Researcher: The target is a fluoroacetyl-CoA-specific thioesterase-like domain-containing protein from Actinomycetota, possibly just one domain of it: MALEPPIPAAADYTVTEDDLATALASGDVEVLATPRVIAWCEAQTMAAVNDYVSDEETTVGMRVRVDHVNPTGLGATVRVSALLTRVDGRRLTFQVSASEINDNAEPLQIAMGQITRVIVFRNRFMERVDIS

The starting binder is a nanobody: EVQLLESGGGEVQPGGSLRLSCAASGFTFDNVFDSWYRQAPGKQREWVSVIDISGGTYYAESVKGRFTISRDNAKNTLYLQMSSLRAEDTAVYYCAKTVLAGGRKTTYWGQGTLVTVKP

Where do they meet, numbering each chain sequentially?

Modeller: The structures and binding effects here are all computed, not measured. The site spans the target's Pro5 to Ala10 and a strand surface bearing Arg79, Ser81, Leu83, Thr85, Gln95, Ser97 and Ser99. All three of the nanobody's binding loops, the CDRs, take part, along with its framework Trp47.

Researcher: Each round compares one mutation with the incumbent, the best design so far, beginning with the starting nanobody. Its Tyr58, in CDR2, rests on the target's Leu83, Thr85 and Gln95. Is Y58F better, worse or the same for binding?

Modeller: About the same, by prediction, so the incumbent stays. Phenylalanine touches those same residues, which suggests that the ring does the work and the hydroxyl adds little.

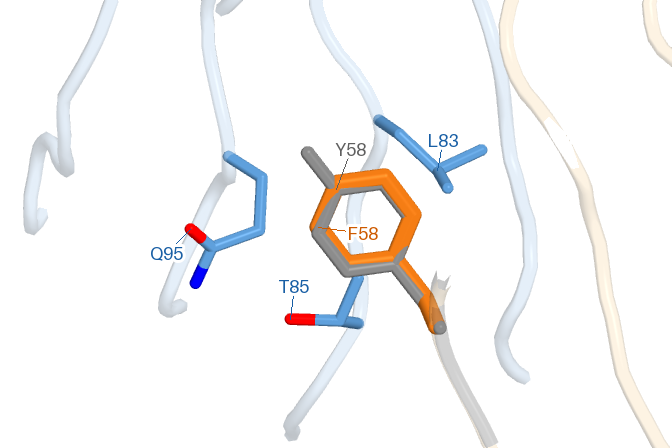
Y58F beside target Leu83, Thr85 and Gln95, with the old side chain gray, the new one orange and target residues blue. The close-ups each come from a single predicted structure, whose polar contacts are dashed; the text follows the consensus of the predictions, so the two can differ.

Researcher: The binder's Asp52, also in CDR2, only grazes the target's Ser81 and Ser97. What is the expected effect of D52K?

Modeller: It is expected to diminish binding greatly. No reliable pose emerges, so the new contacts are unknown. A long, positive side chain may not fit where a short, negative one sits.

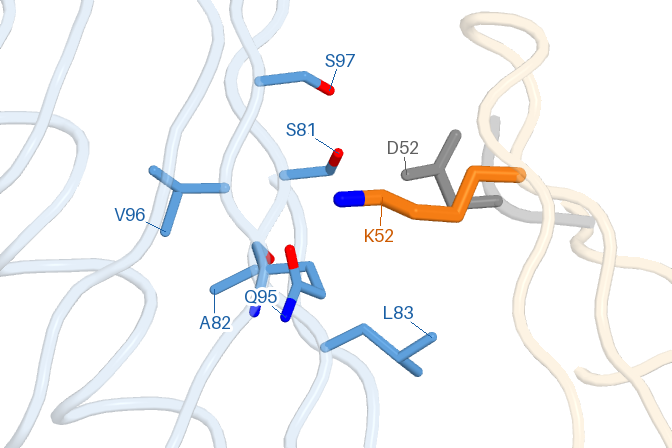
D52K laid onto the incumbent's pose, near target Ser81, Leu83, Gln95 and Ser97.

Researcher: In CDR1, Phe33 lies against the target's Pro8 and Leu83. How would you characterise F33R?

Modeller: Strongly unfavourable: predicted binding suffers. This variant cannot be placed with confidence either. Arginine would presumably have to shed water against nonpolar side chains that offer its charge nothing in return.

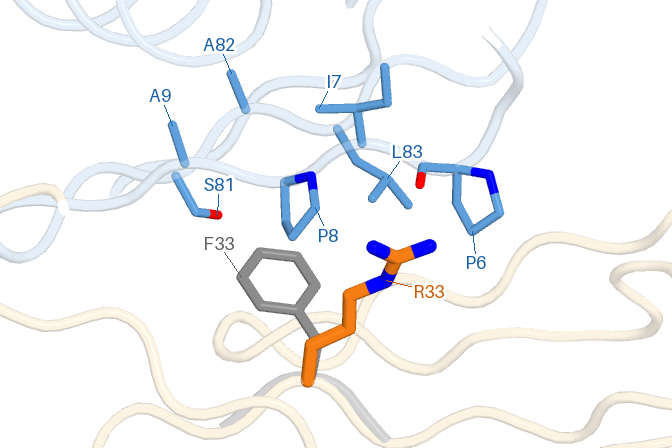
F33R laid onto the incumbent's pose, near target Pro8, Ala9, Ser81 and Leu83.

Researcher: Back to the binder's Asp52 and its faint contact with target Ser81 and Ser97. How does D52S compare with the incumbent?

Modeller: It is predicted to bind about equally well and is not kept. Serine just brushes target Leu83. The binder's Asp30 loses its salt bridge to target Arg79, and its Ile53 leaves Arg79 and Ser81. The contacts don't explain why these losses cost so little, but a small polar residue seems acceptable here.

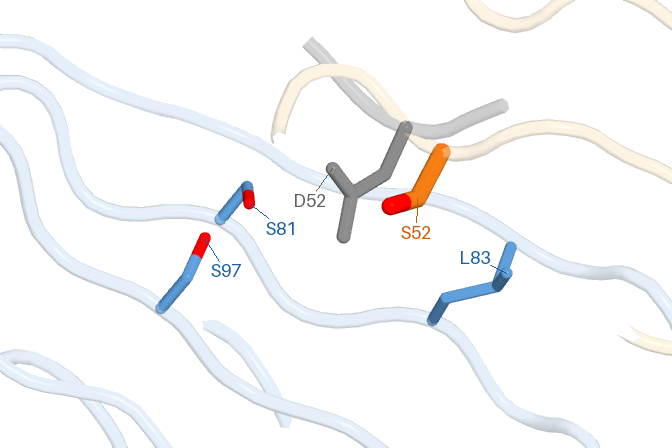
D52S with target Ser81, Leu83 and Ser97.

Researcher: Y58N replaces the binder ring that covers target Leu83, Thr85 and Gln95. What should that do?

Modeller: It is expected to weaken binding. There is no trustworthy pose to inspect, but since phenylalanine is tolerated, the small, polar asparagine probably lacks the broad packing surface of a ring.

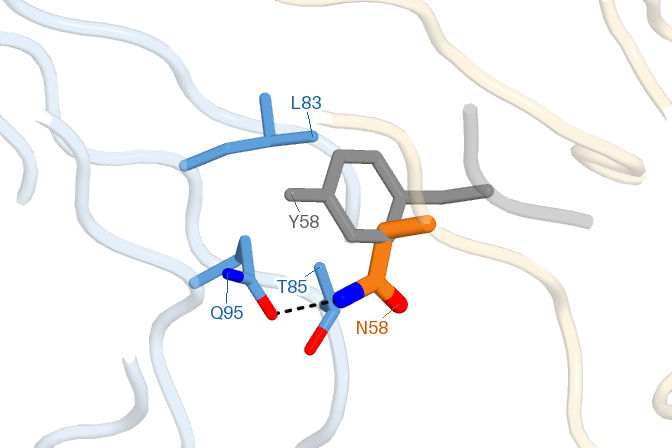
Y58N with target Leu83, Thr85 and Gln95.

Researcher: Ile53, in CDR2, sits against the target's Arg79 and Ser81. Characterise the effect of I53P.

Modeller: Highly favourable: modelled binding improves greatly, and this becomes the incumbent. Proline itself touches only Arg79, but the binder's Phe33 gains target Ala9 and Ala10, and its Val50 gains Pro6. Binder Trp47 parts from Pro5, Tyr58 from Thr85, and Ser54 loses its hydrogen bond to Ser97. Proline restricts the backbone, so it may hold CDR2 in a shape that seats the whole face better.

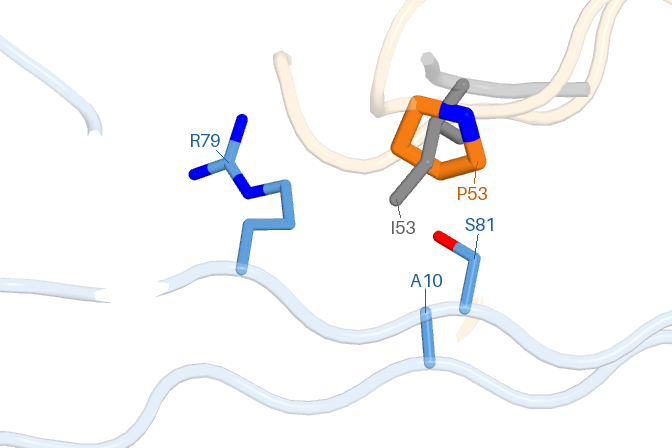
I53P with target Ala10, Arg79 and Ser81.

Researcher: Gly56, in the same loop, has no lasting contact with the target. With Pro53 in place, is G56N better, worse or the same?

Modeller: Better, in the prediction, and it is carried forward. Asparagine hydrogen-bonds to target Gln109. The binder's Ser54 trades a bond to the Arg79 backbone for bonds to Ser97 and Ser99, and its Pro53 gains Ser81, while its Asp52 loses Ser81 and its Phe33 loses Ala10. The amide likely helps by reaching a polar partner that glycine cannot.

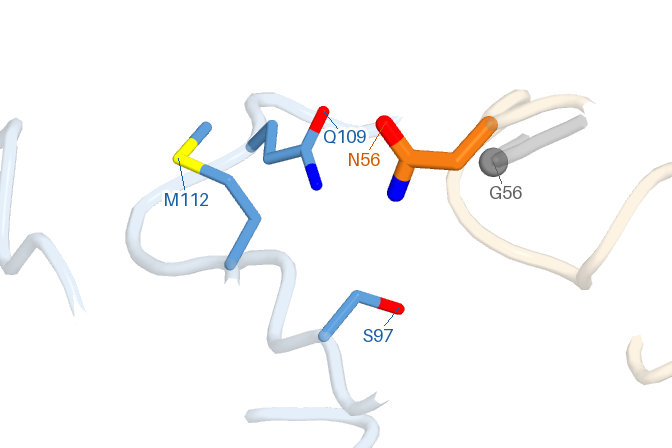
G56N with target Ser97, Gln109 and Met112.

Researcher: In CDR3, Leu100 lies along the target's Pro8, Ala9 and Ala10. What is expected of L100F?

Modeller: It is expected to enhance binding, and it joins I53P and G56N in the incumbent. Phenylalanine covers the same residues, and the binder's Thr98 now meets Pro8 too. A broad, flat ring plausibly fits this run of small nonpolar residues more fully than leucine does.

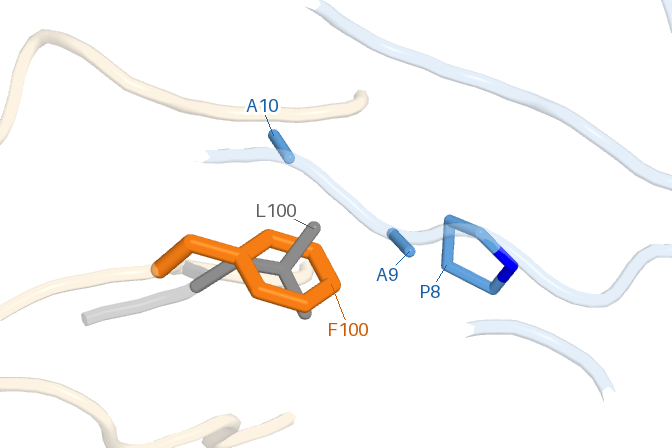
L100F with target Pro8, Ala9 and Ala10.

Researcher: In this incumbent, the binder's Asp52 hydrogen-bonds to target Ser97. How would you describe the effect of D52I?

Modeller: Very unfavourable: computed binding falls sharply. Isoleucine leans on target Leu83, while the binder's Val50 loses Leu83, its Tyr37 loses Pro6 and its Pro53 loses Ser81. The branched hydrocarbon cannot make the hydrogen bond and may crowd its neighbours.

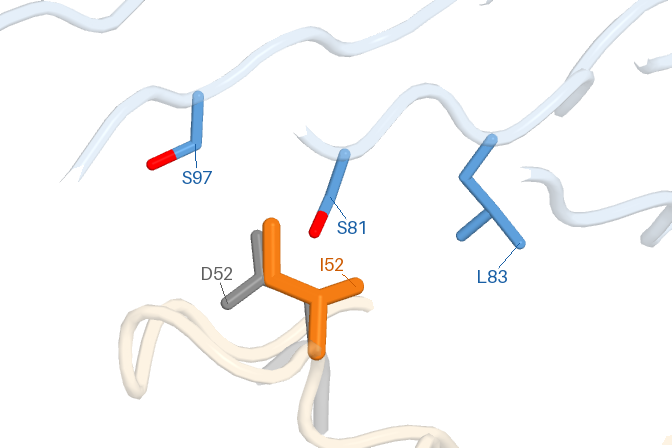
D52I with target Ser81, Leu83 and Ser97.

Researcher: The binder's Phe33 now spans target Pro8, Ala9, Ala10, Ser81 and Leu83. Where does F33I stand against the incumbent?

Modeller: Its predicted binding is far worse. Isoleucine reaches only Pro8, and the binder's Thr98 slips off that residue. Taken with the arginine result, this suggests that being nonpolar is not enough and that the ring's size and shape matter.

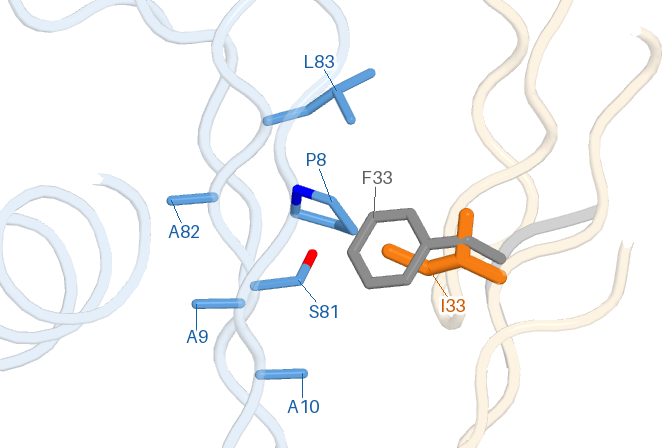
F33I with target Pro8, Ala9, Ala10, Ser81 and Leu83.

Researcher: The binder's Pro53 nestles against target Arg79 and Ser81. What effect is expected from P53R?

Modeller: A large drop in binding is expected. The nanobody takes a different pose, in which the arginine makes no consistent target contact. Its length, repulsion from Arg79 and the loss of proline's restraint could all contribute.

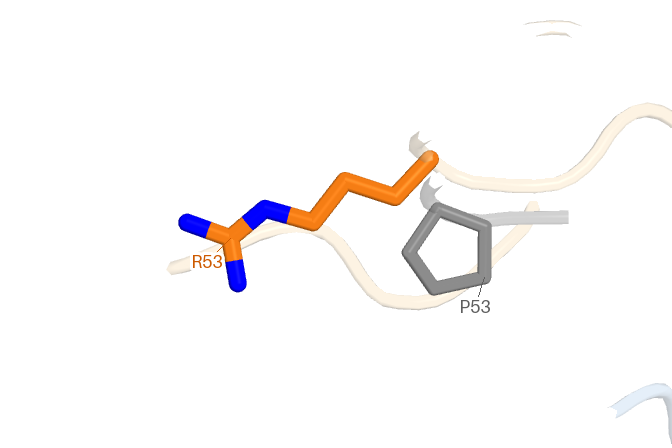
P53R with the old binder laid onto the new pose and no target residue close enough to be drawn.

Researcher: The binder's Tyr58 currently touches target Leu83 and Gln95. Characterise Y58R.

Modeller: Unfavourable: predicted binding suffers badly. Arginine contacts target Thr85 instead, the binder's Tyr37 and Val50 both lose Pro6, and Val50 also loses Leu83. As with asparagine, the likely problem is that no aromatic ring covers Leu83.

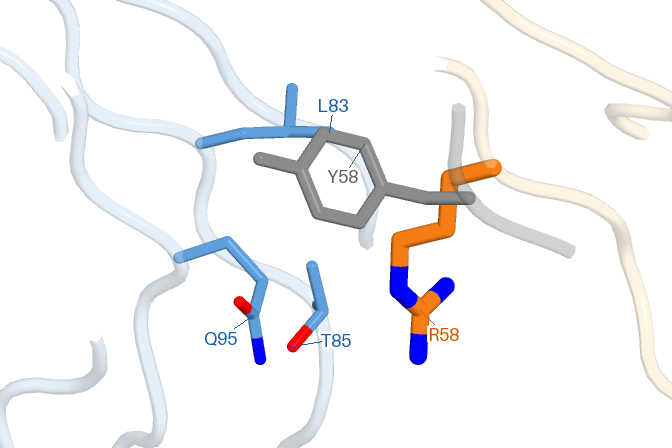
Y58R with target Leu83, Thr85 and Gln95.

Researcher: Lys105, in CDR3, leans on the target's Pro8. Is K105S better, worse or the same?

Modeller: Much the same, as modelled, so lysine stays. Serine has no stable contact with the target, and the binder's Thr98 loses Pro8. Those particular contacts with Pro8 therefore seem to contribute little.

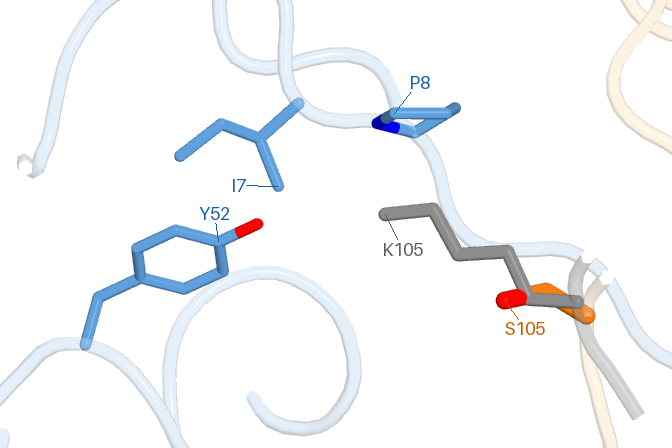
K105S with target Ile7, Pro8 and Tyr52.

Researcher: And what is the expected effect of K105L, replacing that same lysine beside target Pro8?

Modeller: It is expected to diminish binding. Leucine touches target Pro8 and Ala9, the binder's Phe100 gains Ala11 and Arg79, and its Ser54 gains Gln109. However, in CDR1, Asp30 loses a backbone hydrogen bond to Arg79, Asn31 leaves Arg79 and Phe33 leaves Ala9. The extra CDR3 packing may come at the expense of more useful CDR1 contacts.

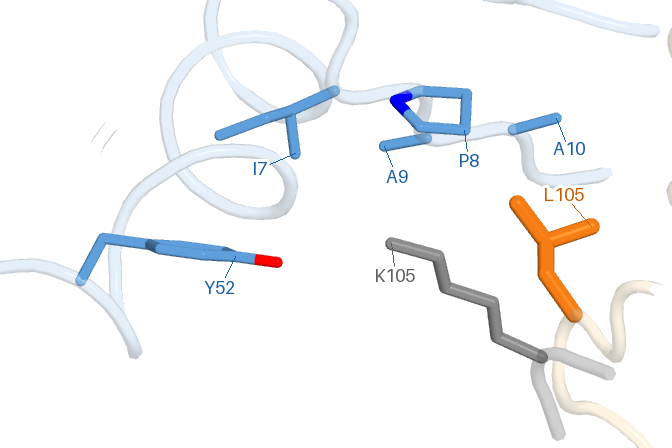
K105L with target Ile7, Pro8, Ala9, Ala10 and Tyr52.

Researcher: P53Y puts tyrosine where the binder's proline meets target Arg79 and Ser81. How would you characterise it?

Modeller: Unfavourable: computed binding declines. Tyrosine reaches target Arg79, Ser99, Ile101 and Pro107, and the binder's Ser54 gains Gln109, but its Phe33 loses Ala9 and its Thr98 loses Pro8. The wider reach apparently cannot make up for the loop shape that proline may provide.

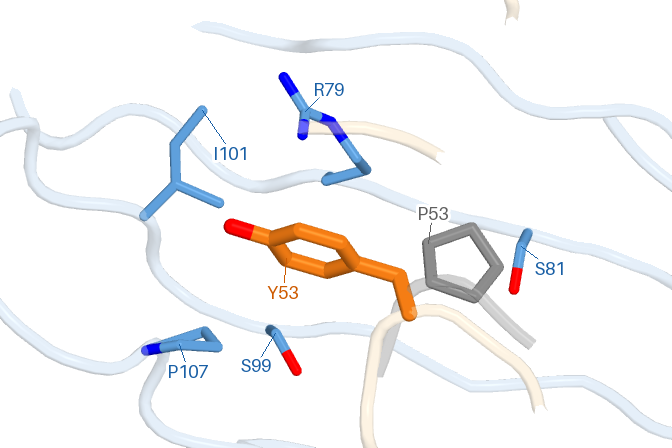
P53Y with target Arg79, Ser81, Ser99, Ile101 and Pro107.

Researcher: Starting again from that proline against target Arg79 and Ser81, how does P53L compare with the incumbent?

Modeller: It is predicted to bind worse. Leucine keeps both contacts and adds target Ala10, and the binder's Ser54 gains Gln109. Yet binder Phe33 again loses Ala9, Thr98 loses Pro8, and Asp30 loses its backbone hydrogen bond to Arg79. This too hints that backbone shape matters more here than side-chain contact.

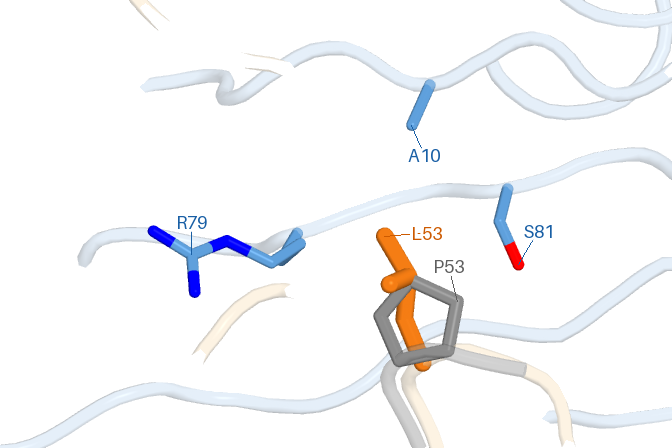
P53L with target Ala10, Arg79 and Ser81.

Researcher: D52P replaces the binder aspartate that hydrogen-bonds to target Ser97. What is its expected effect?

Modeller: It is expected to reduce binding severely. Proline only skims target Ser81 and Leu83. The binder's Val50 loses Pro6, its Pro53 loses Ser81, and its Ser54 loses the bond to Ser99. Proline offers no polar side chain and, right beside another proline, may distort the loop.

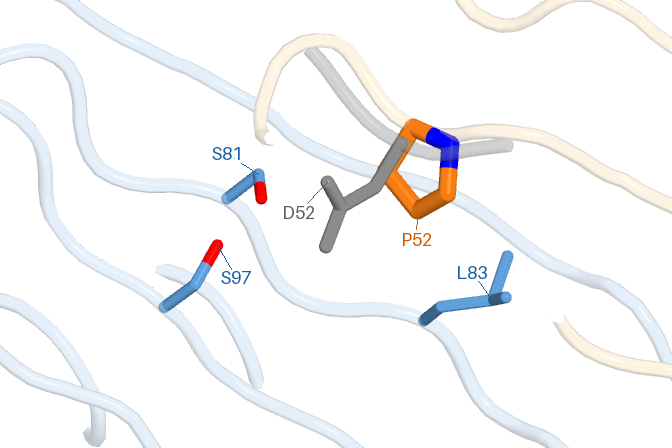
D52P with target Ser81, Leu83 and Ser97.

Researcher: Which design ranks best overall?

Modeller: The one carrying I53P, G56N and L100F, predicted to bind far better than the start, with a confidently modelled interface: EVQLLESGGGEVQPGGSLRLSCAASGFTFDNVFDSWYRQAPGKQREWVSVIDPSGNTYYAESVKGRFTISRDNAKNTLYLQMSSLRAEDTAVYYCAKTVFAGGRKTTYWGQGTLVTVKP

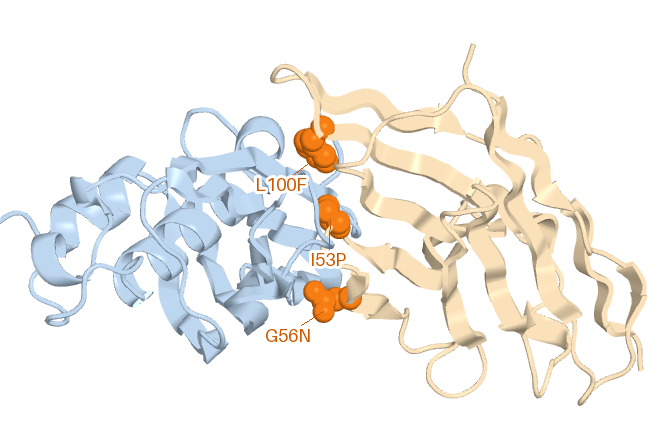
The whole final complex, with the target pale blue, the binder pale orange and the side chains from I53P, G56N and L100F as orange spheres.

Researcher: So what does this target want from a binder?

Modeller: The predictions favour aromatic rings over its nonpolar surface: binder Phe33 spanning target Pro8 and Leu83, Phe100 along Pro8 to Ala10, and tyrosine or phenylalanine at 58 over Leu83 and Gln95. The binder's Tyr37, Trp47 and Val50 add packing around target Pro6.

Against the polar part of the site, they favour proline at binder position 53, beside target Arg79 and Ser81, with short polar residues around it. The binder's Asp52 and Ser54 bond to Ser97, Ser54 also to Ser99, and Asn56 to Gln109, while its Asp30 pairs with Arg79. Serine is tolerated at 52, at least in the starting design, and at 105.

They disfavour removing the rings at binder positions 33 and 58, putting lysine, isoleucine or proline at 52, enlarging residue 53, or placing leucine at 105. Several lower-ranked variants gain contacts, so a mutation is best judged by what happens across the whole interface.